Client: The target is a phosphonate transporter from Spirochaetota: MNFSDLDLFEKLIIASDDDLDAVNFGIIGINNQNNVVIYNKAEEEYSSYHRNSVVGKNLFLDIAPCMNNYMVALKFEERDSFDETIPYVLSFKVKPAPVQLRLIKKDGNGFVLIKKG

The starting antibody Fv, with heavy (HC) and light (LC) chains each numbered sequentially, is: VH: QVQLVQSGAEVKKPGASVKVSCKASGYNFLVYGISWVRQAPGQGIEWMGWITPRFLNINYAQKVQGRVTMTTDRSTSTAYMDLRSLRSDDTAVYYCARWINYDLDGLTYDRGMDVWGQGTTVTVSS VL: DVVMTQSPLSLPVTLGQPASISCRSSQSLLHSNGNTYLNWFQQRPGQSPRRLIYKASNRASGVPDRFSGSGSGTDFTLKISRVEAEDVGFYYCMQSVQSRFTFGGGTKVEIK

Backbone model:
């Protein structure tokens, strides 16, 4: 499965944990309360957080406050359905990292997908 | 074949709790939600809530809000419904049902309940 | 919550004759995605419910073609074109358009 696939949501929703860990982009899955339920291997490597320390916590309040804004968090709060890719700069510690974020929400199932470059 | 198998009958006193299990087999447990309903003797069907196993999205019926907790164990493909502070009017047959928790254009999946468990009788008496 | 009202509550039928059950909702069951989330279930005595119809008019797999669903908005109908002995039992409508699902009160179908 590829970051730009038109049917990426459908592929993600049925993927096994091993399938999610095999892709080369970050995958964060969030529930309808914005708590992390999916955190794949690529995202662990990019963020240096282990999934066991992230799952169950609020993505925007606890894990990635740099996304707690109108470009990311507000969409998940105010809208029920979307699939949008935006350029973004992630602030990890002292070094900014330019990325592409693909933000998907459908039926209370949320994804924040992260591709470097 | 898709199957939901529920735990056995329970007899409880008022004020106690009950935890009903629903073990799924024959499909990818993470893809579908689990909905819980109940049916009091001689009465209609009352929806209690649903949970989605992968995303842990949860909704409860207003009547049982605050007394019910729905959970899943993905390692055993099992859903649980825990009802606390039992009253005599909680006497019912409790069903789990596989719920299609999203709608994909052109697919047969919907927001319906396509596979049902056999039911679990819970009797609450003093 | 959406209130679902079924009529009649009891429906005595003659074998081989048609039967019709009505379900009305307190608000539209049309979702913003264009789908109408109205479901019909059958429950034979002593058995678990069985899905008959989903999305107002779609027959579930294995359901005989004598069962059909129709309607839109707030008014829905389940029809049995020729009642058979195995059709005796209770029938329920349910909305799943809202996050909290609600069932109709049920209709008992019995042979005269």
């Amino acid at each position: 499965m590829n970051f730009s696939d038109l049917d990426l949501f459908e592929k993600l929703i049925i993927a096994s944990d091993d399938d999610l860990d095999a892709v080369n982009f970050g995958i964060i899955g969030i529930n309808n309360q914005n708590n992390v339920v999916i955190y794949n291997k690529a995202e662990e490597e990019y963020s240096s957080y282990h999934r066991n320390s992230v799952v169950g916590k609020n993505l925007f309040l606890d894990i990635a406050p740099c996304m707690n804004n109108y470009m990311v968090a507000l969409k998940f709060e105010e809208r029920d359905s979307f699939d949008e890719t935006i350029p973004y700069v992630l602030s990890f510690k002292v070094k900014p990292a330019p990325v592409q974020l693909r933000l998907i929400k459908k039926d209370g199932n949320g994804f924040v997908l992260i591709k470097k470059g | 074949q898709v199957q939901l198998v529920q735990s056995g009958a329970e007899v409880k006193k008022p004020g106690a709790s009950v935890k009903v299990s629903c073990k799924a087999s024959g499909y990818n447990f993470l893809v579908y939600g689990i909905s819980w309903v109940r049916q009091a003797p001689g009465q209609g069907i009352e929806w209690m809530g649903w949970i989605t196993p992968r995303f842990l999205n949860i909704n409860y019926a207003q009547k049982v809000q605050g007394r019910v907790t729905m959970t899943t164990d993905r390692s055993t493909s099992t859903a649980y419904m825990d009802l606390r502070s039992l009253r005599s009017d909680d006497t019912a047959v409790y069903y789990c049902a596989r719920w299609i928790n999203y709608d994909l254009d052109g697919l047969t999946y919907d927001r319906g309940m396509d596979v049902w468990g056999q039911g679990t009788t819970v009797t609450v008496s003093s | 919550d959406v209130v679902m009202t079924q009529s009649p509550l009891s429906l005595p039928v003659t074998l081989g004759q048609p039967a019709s059950i009505s379900c009305r909702s307190s608000q539209s069951l049309l979702h913003s995605n264009g789908n109408t989330y109205l479901n019909w279930f059958q429950q034979r005595p002593g058995q678990s419910p069985r899905r008959l119809i989903y999305k107002a008019s779609n027959r579930a797999s294995g359901v005989p073609d004598r069962f059909s669903g129709s309607g839109s908005g707030t008014d829905f109908t389940l029809k049995i074109s020729r009642v058979e002995a195995e059709d005796v039992g209770f029938y329920y409508c349910m909305q799943s358009v809202q996050s909290r699902f609600t069932f109709g009160g049920g209709t008992k179908v019995e042979i005269k």

Consultant: All structures and binding changes here are computer predictions, not laboratory measurements.

Client: What happens in the first round, with HC F55I, N59Y and Y102R?

Consultant: HC F55 lies against the target's I13, G29, I30, V37, I38, N109 and F111. HC N59 grazes target N32, and HC Y102 rests on target I13. The variant comes out far behind in the prediction, with no reliable placement. Losing aromatic packing may be responsible, but the mutations cannot be separated.

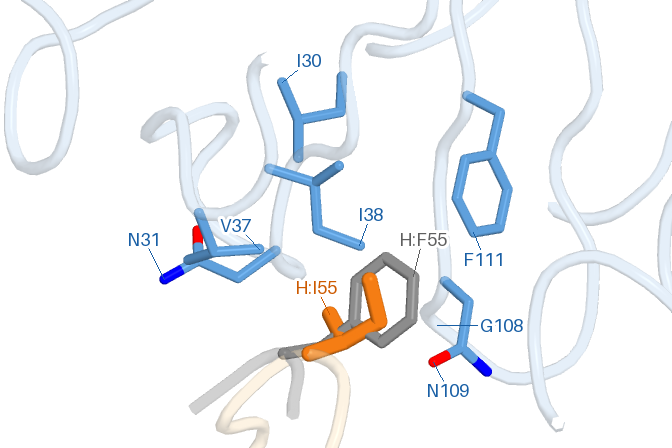
HC F55I near target V37, I38 and F111, with the old side chain gray, the new one orange and target residues blue. The close-ups each come from a single predicted structure, whose polar contacts are dashed; the description keeps to bonds found in a majority of the models.

Client: And HC F55V with N101L?

Consultant: HC F55 covers that largely hydrophobic patch, while HC N101 skims target D107 and N109. The modelled interaction gets much weaker, and the pose is uncertain. Valine may be too short for the patch.

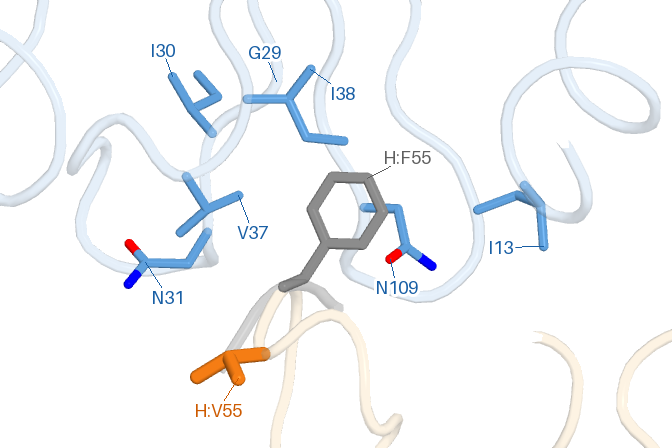
HC F55V beside target I13, V37 and I38.

Client: What about HC R54V, N101F and Y102L?

Consultant: HC R54 hydrogen-bonds to the target backbone at I13 and A15, forms a salt bridge with D17 and touches I38. HC N101 is peripheral, and HC Y102 meets target I13. This is a far poorer predicted binder, without a dependable pose, plausibly because valine cannot supply arginine's polar bonds.

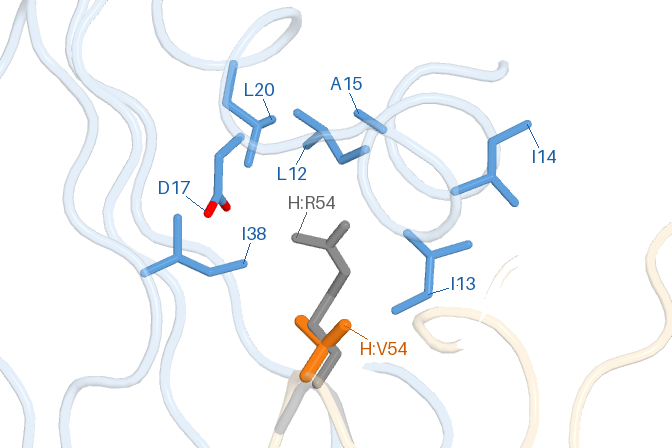
HC R54V near target I13, A15 and D17.

Client: How do HC N101P and LC F101W fare?

Consultant: HC N101 only brushes the target, and LC F101 has no lasting contact. The prediction is essentially unchanged, so the starting design stays. The proline grazes target D107 and the tryptophan remains unengaged, suggesting that neither site contributes much.

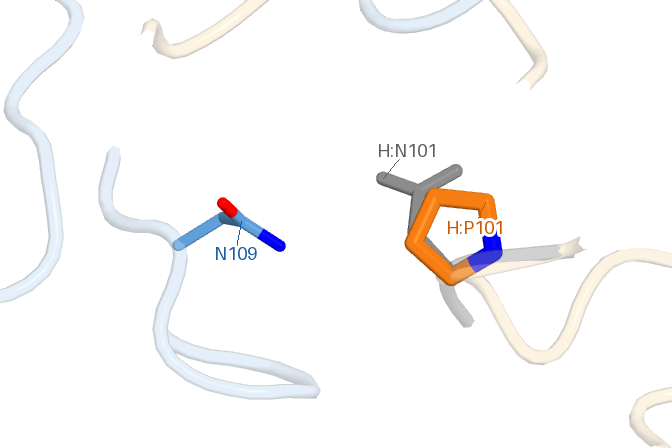
HC N101P beside target N109.

Client: What do HC L30F and F55L do?

Consultant: HC L30 makes no stable contact, while HC F55 occupies the hydrophobic patch. The pair comes out ahead in the prediction and becomes the best design so far. HC L55 keeps target G29, V37, I38, N109 and F111, and HC F30 brushes target I13 to A15. HC R54 gains packing against target I13, and HC L56 against target V37. Leucine may let its loop settle better, though either mutation could be responsible.

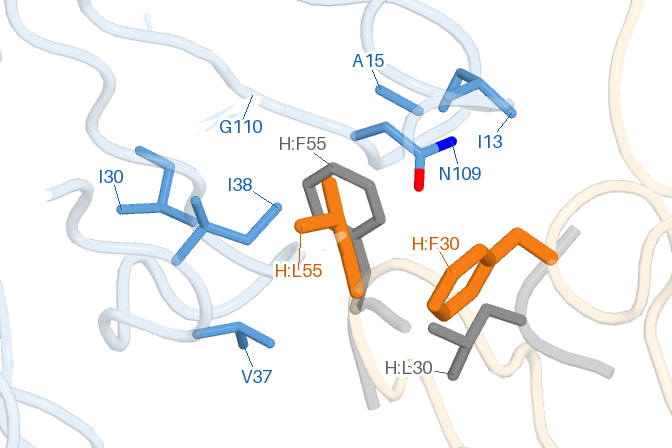
HC F55L and L30F among target I13, A15, V37 and I38.

Client: From there, what about HC D105K?

Consultant: HC D105 has no regular partner on the target. The modelled interaction gets stronger, and the mutation is kept. HC K105 makes a backbone hydrogen bond with target E10, HC L104 reaches target F9, and HC R54 bonds to the backbone of target L12. Removing a negative charge near the acidic E10 probably lets CDR-H3 approach that helix.

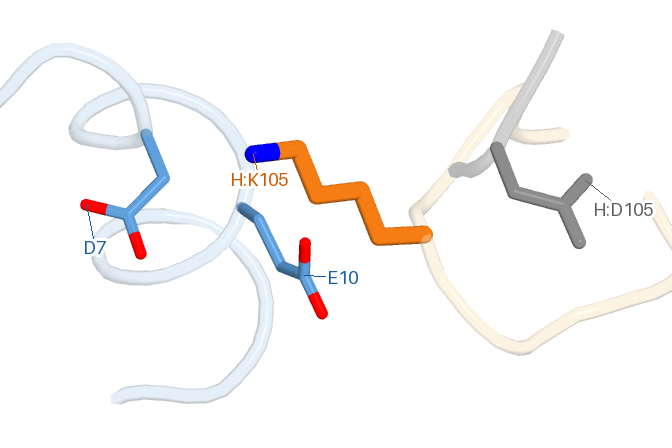
HC D105K near target D7 and E10.

Client: And HC V31I, R54Y and K105R?

Consultant: HC V31 rests on target I14, HC R54 bonds to target L12, A15 and D17, and HC K105 to target E10. The variant scores far below the best design so far and cannot be placed reliably. Tyrosine likely fails to replace a flexible, positive hydrogen-bond donor.

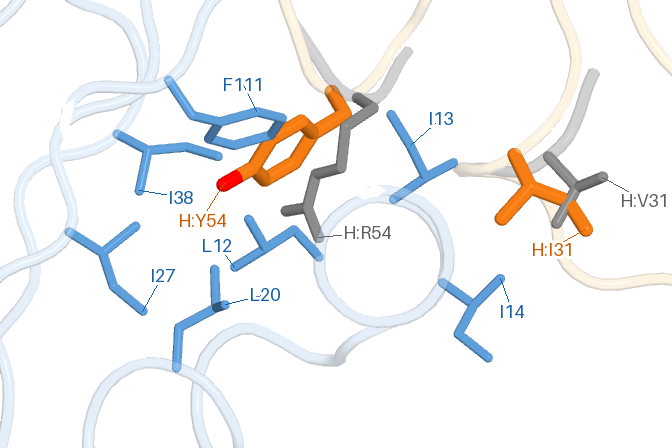
HC R54Y and V31I, laid onto the earlier design's pose, near target L12, I13 and I14.

Client: What if HC L55F is paired with L104V?

Consultant: HC L55 sits on the hydrophobic patch, and HC L104 on target F9 and E10. Predicted binding is much weaker. Phenylalanine still covers the patch, but valine loses contact. HC N28 also loses a hydrogen bond to target I14, and HC L56 leaves target V37. Shorter reach and a displaced loop may both contribute.

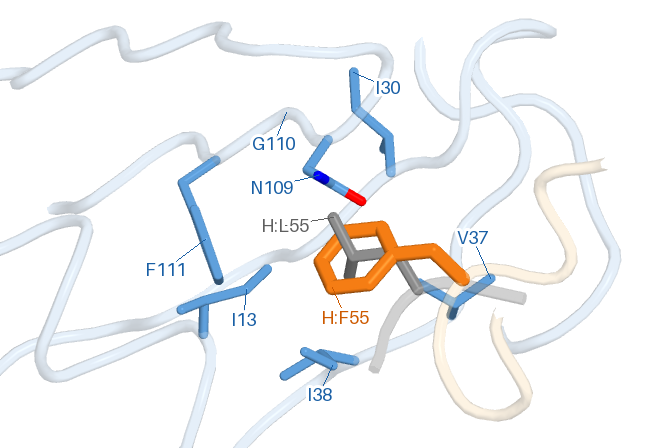
HC L55F against target I13, V37, I38 and F111.

Client: How about HC F30L, L55Y and Y102L?

Consultant: HC F30 skims target I13, A15 and S16, HC L55 covers the patch, and HC Y102 meets target I13 and N109. This falls far behind in the prediction, with no trustworthy pose. Tyrosine's hydroxyl may be hard to bury in the patch.

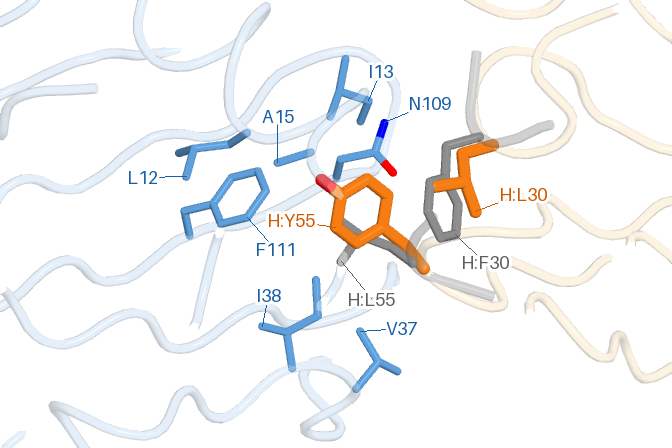
HC L55Y and F30L near target I13, A15 and I38.

Client: And HC L55H, L56I and N101R?

Consultant: Both leucines touch target V37, while HC N101 grazes target D107. The result is a much poorer predicted binder, with its placement unresolved. Polar histidine may suit the patch badly, though it is not tested alone.

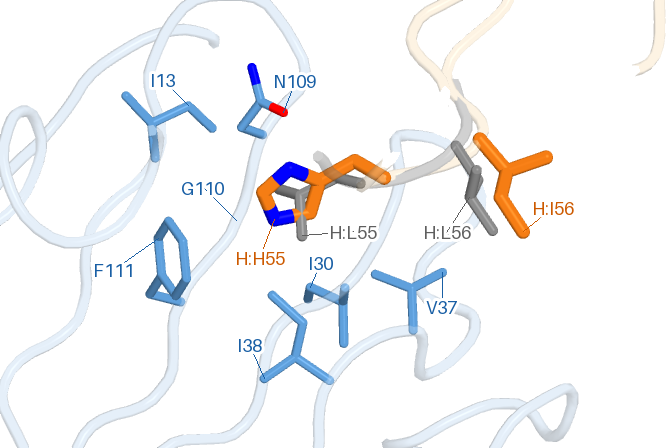
HC L55H and L56I beside target V37, I38 and F111.

Client: What does HC N28V do by itself?

Consultant: HC N28 hydrogen-bonds to the backbone of target I14. The modelled interaction gets far weaker. Valine's side chain cannot form that bond and finds no other stable contact, suggesting that this small polar link matters considerably.

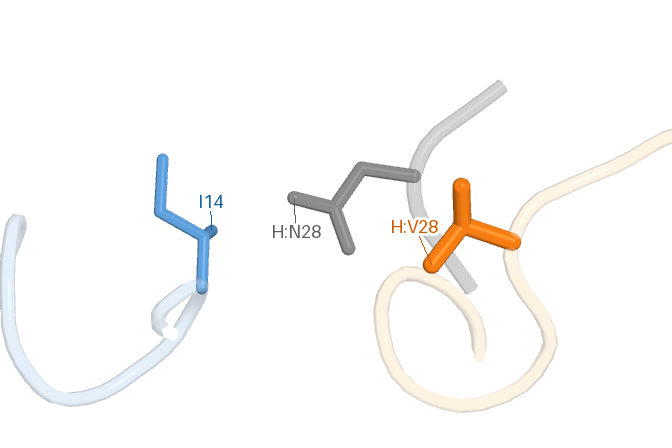
HC N28V beside target I14.

Client: What about HC V31T, L104A and Y109I?

Consultant: HC V31 touches target I14, HC L104 lies on target F9 and E10, and HC Y109 brushes target D107. The combination scores far below the best design so far. Threonine and isoleucine preserve their sites' contacts, but alanine disengages and HC Y102 loses target N109. Shortening HC L104 is the likeliest cause.

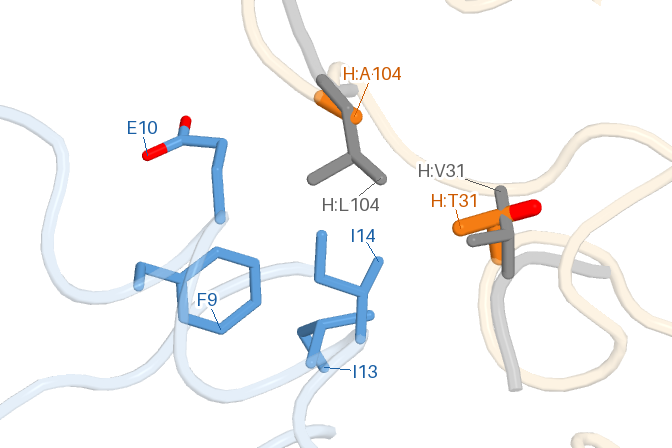
HC L104A and V31T near target F9, E10 and I14.

Client: How do HC F30W and Y102W compare?

Consultant: HC F30 makes only glancing contacts, while HC Y102 rests on target I13 and N109. The pair comes out far behind in the prediction. HC W30 meets target S16, and HC W102 target I13 and D107, but HC N28 loses its backbone bond and HC L104 leaves target F9. The larger rings may push neighbors out of position.

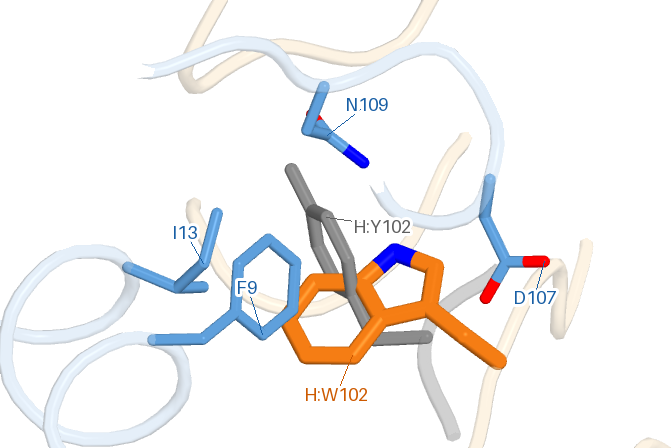
HC Y102W among target F9, I13, D107 and N109.

Client: And HC L55S, Y102H and K105L?

Consultant: The original residues engage the hydrophobic patch, target I13 and N109, and target E10, respectively. The modelled interaction weakens sharply. Serine retains only target N109, histidine shifts to target D107, and leucine has no stable partner. HC L104 gains target I13, but HC R54 loses its bonds to target L12 and D17. Reduced packing may loosen the surrounding interface.

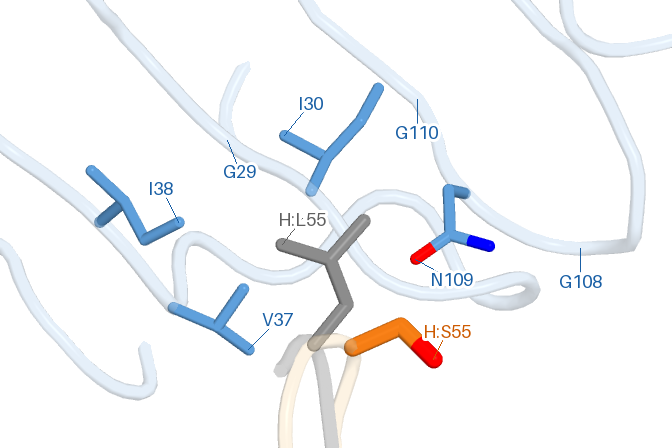
HC L55S near target V37, I38 and N109.

Client: What happens with HC R54K, HC L104I and LC Y37F?

Consultant: HC R54 bonds to target L12, A15 and D17, HC L104 touches target F9 and E10, and LC Y37 has no lasting contact. This is a better predicted binder, and all three mutations carry forward. HC K54 lacks the salt bridge but bonds to the target backbone at L12, I13 and A15. HC I104 meets target E10 and I13, while LC F37 stays unengaged. Lysine's compact charged tip may fit those backbone carbonyls better, though its contribution is not isolated.

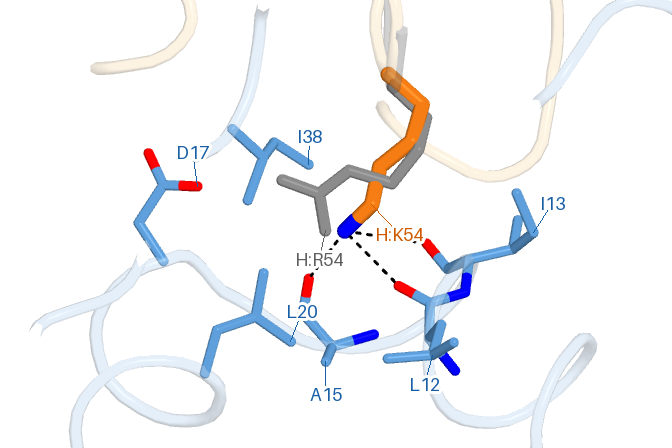
HC R54K near target L12, I13, A15 and D17.

Client: And HC K54L, L56I and Y102N?

Consultant: HC K54 makes those backbone bonds, HC L56 touches target V37, and HC Y102 lies against target F9, I13 and N109. The variant scores far below the best design so far, with no credible pose. Losing both the hydrogen-bond donor and the aromatic ring is a plausible explanation.

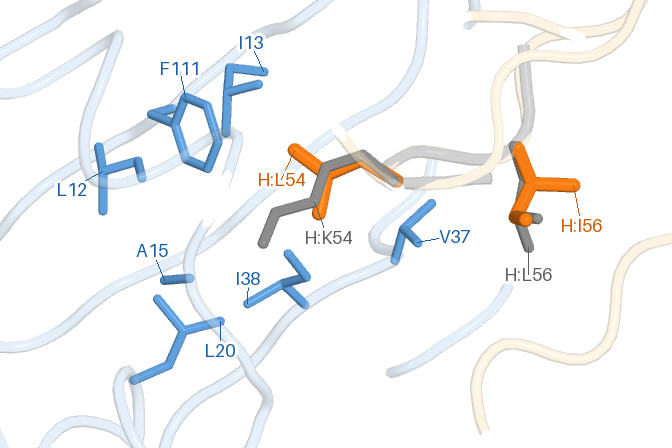
HC K54L and L56I near target L12, I13, A15 and V37.

Client: Which design is best overall?

Consultant: It carries HC L30F, R54K, F55L, L104I and D105K with LC Y37F, and scores far above the start, with a confidently predicted interface: VH: QVQLVQSGAEVKKPGASVKVSCKASGYNFFVYGISWVRQAPGQGIEWMGWITPKLLNINYAQKVQGRVTMTTDRSTSTAYMDLRSLRSDDTAVYYCARWINYDIKGLTYDRGMDVWGQGTTVTVSS VL: DVVMTQSPLSLPVTLGQPASISCRSSQSLLHSNGNTFLNWFQQRPGQSPRRLIYKASNRASGVPDRFSGSGSGTDFTLKISRVEAEDVGFYYCMQSVQSRFTFGGGTKVEIK

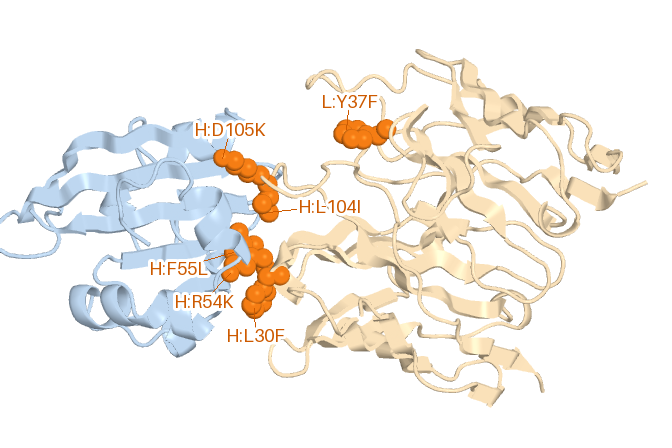
The final complex, with the target pale blue, the binder pale orange and side chains that differ from the start as orange spheres.

Client: What does this target want from a binder?

Consultant: The predictions favor leucines at HC 55 and 56 against the target's strands around V37, and a flexible positive donor at HC 54 facing the backbone of target L12, I13 and A15. They also favor asparagine at HC 28 for the backbone of target I14. Along that helix, they prefer tyrosine at HC 102, leucine or isoleucine at HC 104, and lysine over aspartate at HC 105. HC N57 bonds to target N32 and G108, and HC R74 pairs with target D17, though neither is varied.

They disfavor uncharged replacements at HC 54, small, polar or beta-branched residues at HC 55, replacing HC Y102, and shortening HC 104. Only HC D105K and N28V are isolated, so the other preferences are inferences from combined mutations.